The target was a Cro/CI family transcriptional regulator from Enterobacterales, possibly just one domain of it: METLKRYMASLSPKQKRAFAESCGTTINYLRKVMSTGSVIGPEICVQIEIQSGGAVSRQSLNPENWQRIWPELKGTESTTENNEV

The starting binder was an antibody Fv, with each chain numbered sequentially here: VH: EVQLQESGPSLVKPSQTLSLTCSVTGDTELVLNWSWIRKFPGNKLEYMGYINVIGRTKYHPSLKSRISITRDTSKNQYYLQLNSVTTEDTATYYCASLNMGVWGAGTTVTVSS VL: DIVLTQSPATLSVTPGDSVSLSCRASQSIDKGLHWYQQKSHESPRLLIKYASKRASGIPSRFSGSGSGTDFTLSINSVETEDFGMYFCQQAKNRTLTFGGGTKLEIK

Modelled complex:
Amino acid sequence: METLKRYMASLSPKQKRAFAESCGTTINYLRKVMSTGSVIGPEICVQIEIQSGGAVSRQSLNPENWQRIWPELKGTESTTENNEV
Amino acid sequence: EVQLQESGPSLVKPSQTLSLTCSVTGDTELVLNWSWIRKFPGNKLEYMGYINVIGRTKYHPSLKSRISITRDTSKNQYYLQLNSVTTEDTATYYCASLNMGVWGAGTTVTVSS
Amino acid sequence: DIVLTQSPATLSVTPGDSVSLSCRASQSIDKGLHWYQQKSHESPRLLIKYASKRASGIPSRFSGSGSGTDFTLSINSVETEDFGMYFCQQAKNRTLTFGGGTKLEIK
């Protein structure tokens, strides 16, 4: 959840709304889950990973259940960037 | 509203570097991801890669040894470099904002001697 | 890579017909599938996002369904402006892929 909060903090208010819409959700939903620590739905977790360019991994958004939801990712815990920075 | 437009050479010789520019106009703050996609003869689409608002990149594995996507945010311009081209790189190249579902008109690049 | 297989490759219809276009994924992508239309000499146009949600400004005759590996784009009562190419695109992982396309053409 902290990774999502950090990424969102890098965006302007207008960009935050655009990000939420690109993930198939709303800015209000993202603010609520960041505030309450509630579990984000699996499909939205995937989109947050894609739309953040991997800055926020789906595993980090669901640390308790990601292995059950995405068993294909077991043993990869990779957040490996493909940029050289 | 956001508009994207590709520019660059229409003809490149084999072994050279293909360099294209994507210029973004309109409400440019809304564009969070800048992608390059190409369409080969025969209508096959290939997602080449992207750069995002924080500078992270992701490249298609088949291209990762040859591709570079960069940006100049002060000019709202995004660049594709594809090294060591062959005739198989002949395609129509698009820039796109996938978070908005908006594509440029495309630019056709032919790789030929 | 996730492979998307579109069928049929070509679909010949008369305006007024209703049609269905298929996209099948090599592994489950949940609802992470988008549909695009591309007419001759035009940019691709987003039709459906997340398997079933129409993009802004898309006529209601277009609808999408499916989840997992099997997805369908339906066009109820094809109009002359609908002829062209249709592509599916997966958005389950960051290495995005497209289907091979279906050409919708006049019979």

The site was mostly helical. The heavy chain lay against the target's Tyr7 to Phe19 stretch and the loop from Gly53 to Ala55. The light chain covered the target helix carrying Glu43, Val46, Gln47 and Ile50, and reached Ser22, Arg58 and Glu72. All structures and binding effects below were computed, and only experiments could confirm them.

The first mutant changed light-chain Gly32 to Leu in CDR-L1, where the glycine had no steady target contact. Think of it as a predicted upgrade to binding. Leucine packed against target Glu43, Val46 and Gln47, probably filling empty space along the helix. This became the parent, the best design so far and the base for further changes.

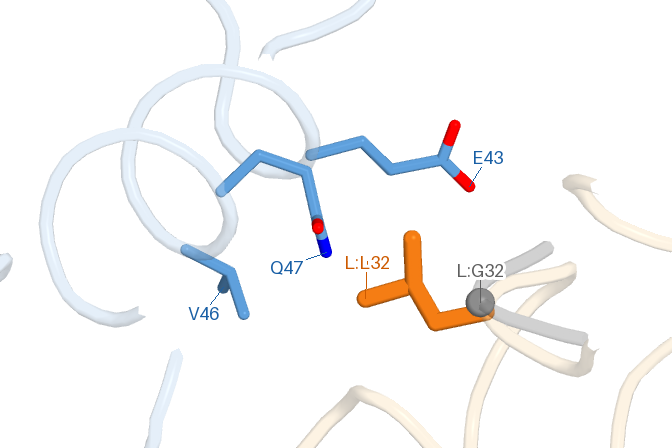
Light-chain Gly32 to Leu by target Glu43, Val46 and Gln47, with the old side chain gray, the new one orange and target residues blue. These views use one predicted model apiece and draw its polar contacts as dashes; the discussion ignores those that don't recur across predictions.

Next came light-chain Asp30 to Ser and Lys92 to Tyr. The aspartate sat against the like-charged target Glu43, while the lysine made a salt bridge to target Glu72 and a backbone hydrogen bond to Arg58. Predicted affinity improved over the parent. Serine stayed against Glu43 without the charge conflict, and tyrosine kept the Arg58 bond while packing and hydrogen bonding with Glu72. Either could have helped, and both were carried forward.

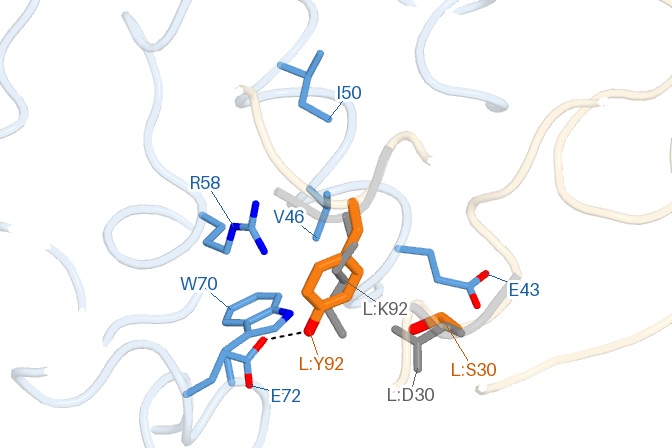
Light-chain Lys92 to Tyr and Asp30 to Ser, with target Glu43, Arg58 and Glu72.

Heavy-chain Asn33 to Glu and Arg56 to Asn were then combined with light-chain Tyr92 to Gly. Asn33 hydrogen bonded to the side chain and backbone of target Gln51. Arg56 bonded to the target's Gly53 and Gly54 backbone and formed a salt bridge with Glu84, and Tyr92 held target Glu72. Computed against the parent, the outcome was strongly negative for binding. Glu33 found no steady partner, and the other two only grazed the target. Losing three anchors together likely explained the drop.

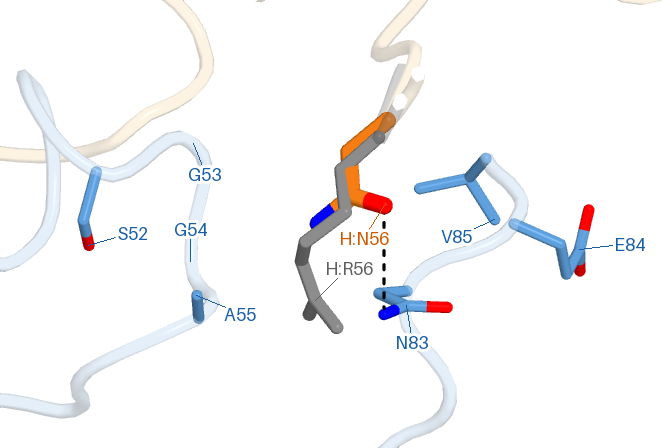
Heavy-chain Arg56 to Asn near target Gly53, Gly54, Ala55 and Glu84.

Heavy-chain Val53 to Pro, in CDR-H2, replaced a residue that only brushed target Tyr7, Leu11 and Gln15. This was a predicted downgrade. Proline packed on Leu11, but heavy-chain Arg56 stopped packing on target Gly53. Its rigid ring may have disturbed the loop's shape.

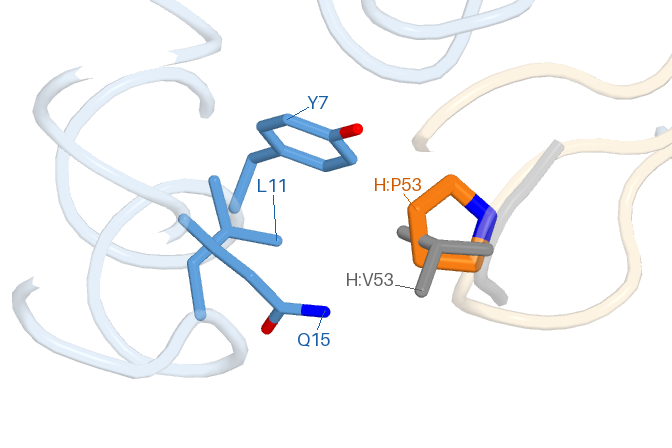
Heavy-chain Val53 to Pro beside target Tyr7, Leu11 and Gln15.

Another mutant paired heavy-chain Asn33 to Tyr with light-chain Tyr50 to Thr. Asn33 had its bonds to target Gln51, and Tyr50 bonded to the target's Ser22 backbone and packed on Gly24 and Gln47. Modelled affinity fell relative to the parent. Tyr33 rested on Gln51 without hydrogen bonding, and the short threonine hardly reached Gln47. Either loss could have mattered.

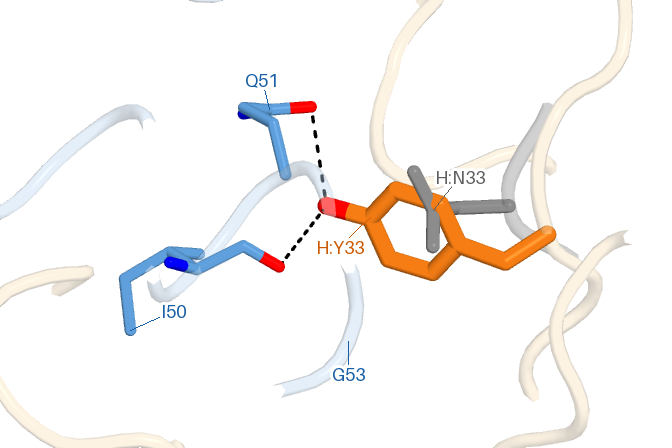
Heavy-chain Asn33 to Tyr with target Ile50, Gln51 and Gly53.

Heavy-chain Asn33 to Ser was tested with light-chain Leu32 to Val and Asn93 to Asp. In the parent, Asn33 held target Gln51, Leu32 lay along the Glu43 helix, and Asn93 skimmed target Ile50 and Arg58. The computed result was much worse for binding. Serine had no steady contact, valine packed only on Glu43, and aspartate just brushed Ile50. Light-chain Arg94 gained a salt bridge to target Glu49 but left Ile50 and sat near the like-charged Arg58. The shorter side chains plausibly loosened both chains' fit.

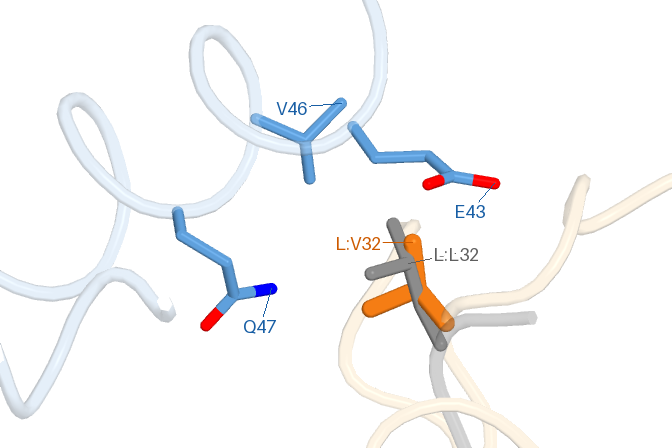
Light-chain Leu32 to Val facing target Glu43, Val46 and Gln47.

Light-chain Lys31 to Arg changed a residue whose backbone hydrogen bonded to target Glu43. Think of this one as neutral for predicted binding. Arginine kept that bond and added packing and a salt bridge with Glu43, perhaps offset by the cost of shedding water. The parent stayed as it was.

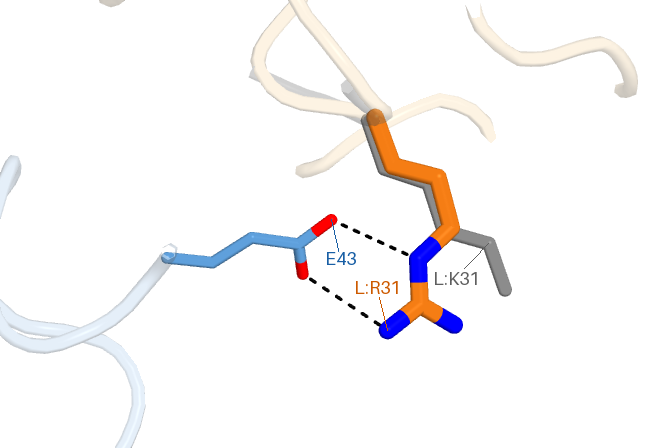
Light-chain Lys31 to Arg next to target Glu43.

Light-chain Lys31 to Arg appeared again, with light-chain Ala91 to Val and heavy-chain Leu30 to Asp. Lys31 and Ala91 made backbone hydrogen bonds to target Glu43 and Gln47 respectively, and Leu30 packed on target Lys14. Predicted affinity rose above the parent's, and all three changes were carried forward. Arg31 again paired with Glu43, Val91 kept the Gln47 bond, and Asp30 made only glancing contact. Heavy-chain Asn52 gained a hydrogen bond to target Tyr7, while heavy-chain Asp27 lost its salt bridge to Lys14. Since Arg31 alone had been neutral, the other changes or the combination probably mattered, though the contacts gave no clear explanation.

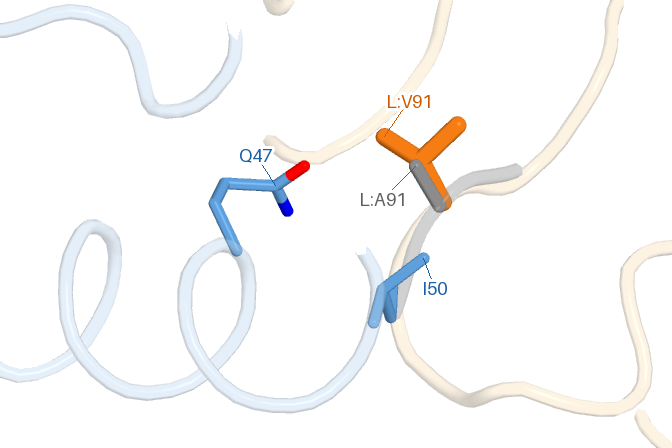
Light-chain Ala91 to Val beside target Gln47 and Ile50.

Heavy-chain Tyr50 to Phe altered a CDR-H2 residue that bonded to the target's Ile50 backbone and packed on Gly53. Against the new parent, the computed effect on binding was negative. The ring still met Gly53, but without a hydroxyl the bond was gone. Heavy-chain Asn33 and Asn52 also lost bonds, to the target's Gln51 backbone and Tyr7, suggesting that the hydroxyl steadied a wider polar network.

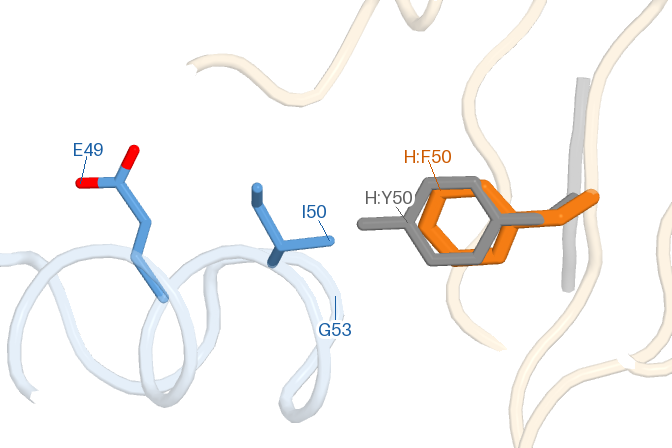
Heavy-chain Tyr50 to Phe with target Glu49, Ile50 and Gly53.

Heavy-chain Glu29 to Asp shortened a side chain that hydrogen bonded to target Ser12 and packed on Lys14 and Gln15. It amounted to a neutral change in predicted binding and was not kept. Aspartate preserved the charge and packing but missed Ser12, so that bond seemed dispensable.

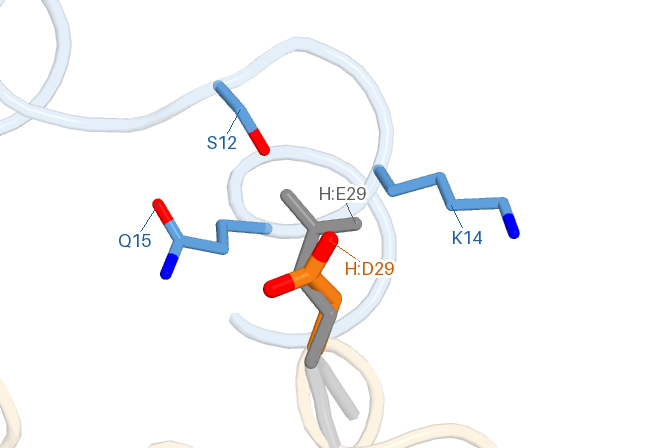
Heavy-chain Glu29 to Asp near target Ser12, Lys14 and Gln15.

Heavy-chain Leu98 to Ile, in CDR-H3, came with light-chain Leu32 to Ser. Leu98 lightly touched target Ile50 and Gln51, and Leu32 packed on target Glu43 and Val46. Expected affinity dropped below the parent's. Neither replacement made more than a light contact, and heavy-chain Tyr50 lost its bond to Ile50. Giving up Leu32's bulk was a plausible cause, though the isoleucine could have contributed.

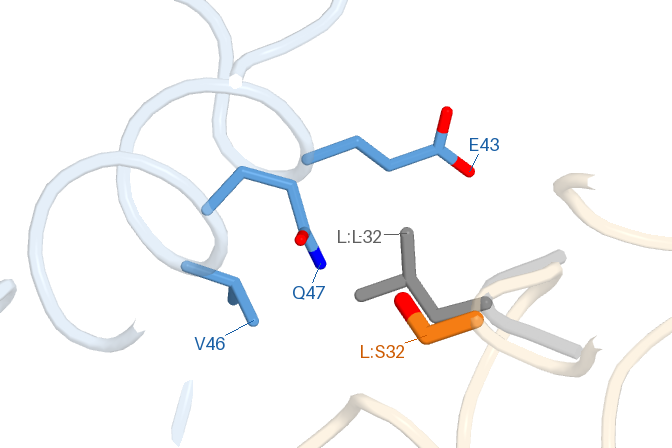
Light-chain Leu32 to Ser opposite target Glu43, Val46 and Gln47.

Heavy-chain Ile54 to Asn put a polar group where isoleucine had packed on target Tyr7. Computed binding came out about level, leaving the parent in place. Asparagine bonded to the target's Ser52 backbone instead, apparently an even trade.

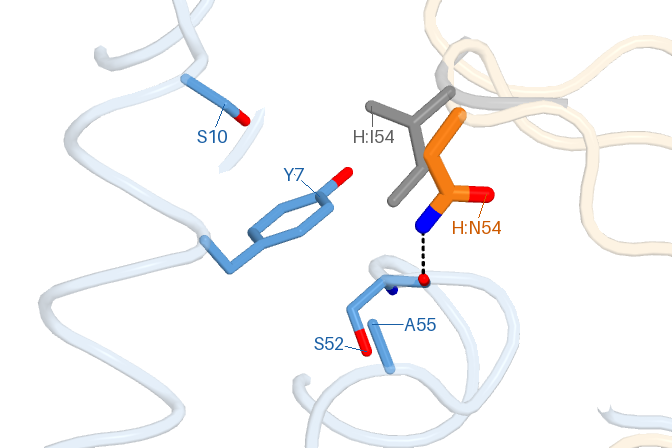
Heavy-chain Ile54 to Asn among target Tyr7, Ser10, Ser52 and Ala55.

Heavy-chain Asn33 to Val was paired with light-chain Val91 to Trp. Asn33 bonded to and packed on target Gln51, and Val91's backbone bonded to target Gln47. Think of the pair as a predicted step down. Tryptophan kept its bond and added packing on Gln47, while Val33 could only pack on Gln51. The missing amide may have been responsible, but so might the bulky indole.

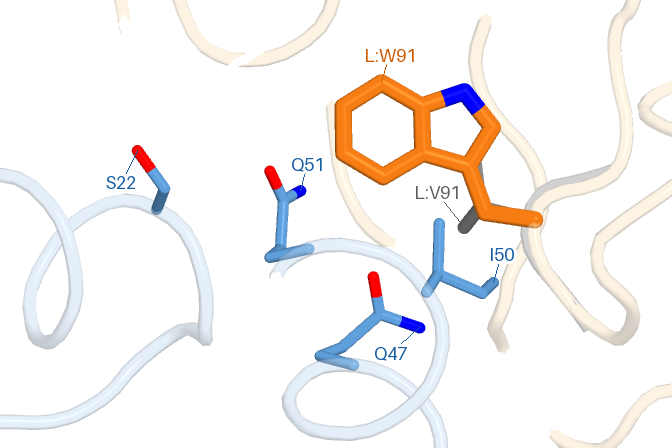
Light-chain Val91 to Trp with target Ser22, Gln47, Ile50 and Gln51.

Light-chain Tyr50 to Trp swapped the CDR-L2 ring that bonded to the target's Ser22 backbone and packed on Gln47. Predicted affinity was essentially retained, and the parent stood. Tryptophan packed on target Cys23 and Gly24 instead, which presumably compensated.

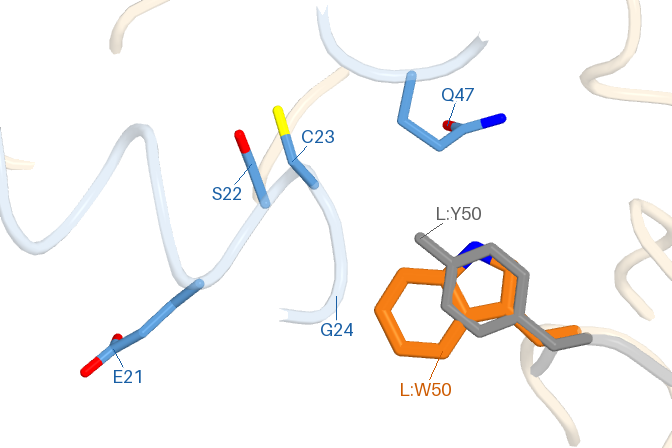
Light-chain Tyr50 to Trp by target Ser22, Cys23, Gly24 and Gln47.

Heavy-chain Asn33 to Gly was combined with light-chain Asn93 to Thr and Thr95 to Asn. Asn33 gripped target Gln51, Asn93 grazed target Ile50 and Arg58, and Thr95 had no steady contact. The computed comparison with the parent was unfavorable for binding. The two light-chain positions stayed marginal, but Gly33 lost hold of the target, and heavy-chain Tyr50 and Asn52 lost their bonds to target Ile50 and Tyr7. That pointed toward the glycine without isolating it.

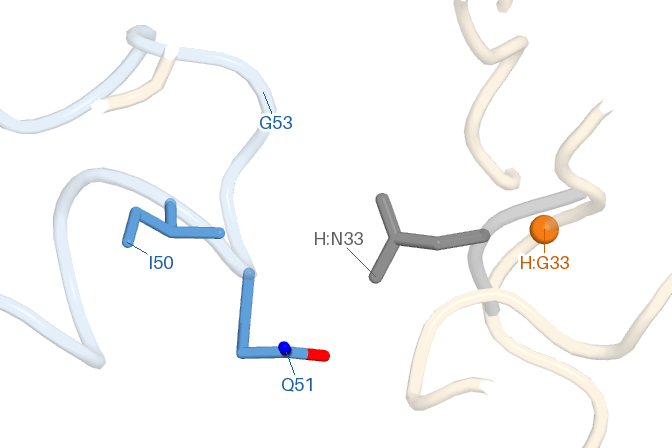
Heavy-chain Asn33 to Gly near target Ile50, Gln51 and Gly53.

The best design overall carried heavy-chain Asp30 and light-chain Ser30, Arg31, Leu32, Val91 and Tyr92. It had a confidently modelled interface and was predicted to bind far better than the start: VH: EVQLQESGPSLVKPSQTLSLTCSVTGDTEDVLNWSWIRKFPGNKLEYMGYINVIGRTKYHPSLKSRISITRDTSKNQYYLQLNSVTTEDTATYYCASLNMGVWGAGTTVTVSS VL: DIVLTQSPATLSVTPGDSVSLSCRASQSISRLLHWYQQKSHESPRLLIKYASKRASGIPSRFSGSGSGTDFTLSINSVETEDFGMYFCQQVYNRTLTFGGGTKLEIK

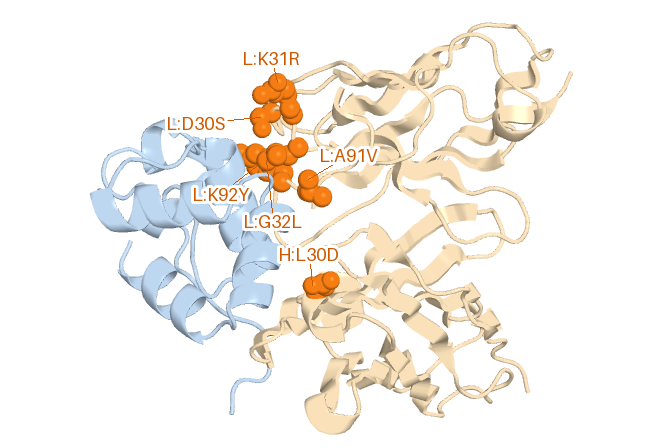
The final complex, with the target pale blue, the binder pale orange and side chains that differ from the start as orange spheres.

On the light chain, the predictions favored a leucine-sized hydrophobe at position 32 against target Glu43 and Val46. They also favored, as a pair, a neutral residue at 30 beside Glu43 and tyrosine at 92 against target Glu72. Position 50 accepted either Tyr or Trp, and 31 either Lys or Arg. Val91 arrived only in combination, so its own value remained uncertain.

On the heavy chain, they favored precise hydrogen bonding from target Ile50 to Gly53: the Tyr50 hydroxyl, the Asn33 amide and, less certainly, the long Arg56. Every mutant lacking Asn33 fared worse, although each carried other changes too. Positions 29 and 54 tolerated the substitutions tried. The changes to avoid, going by these models, were removing those polar anchors, putting proline at heavy-chain 53, and probably shrinking light-chain Leu32 or Tyr92.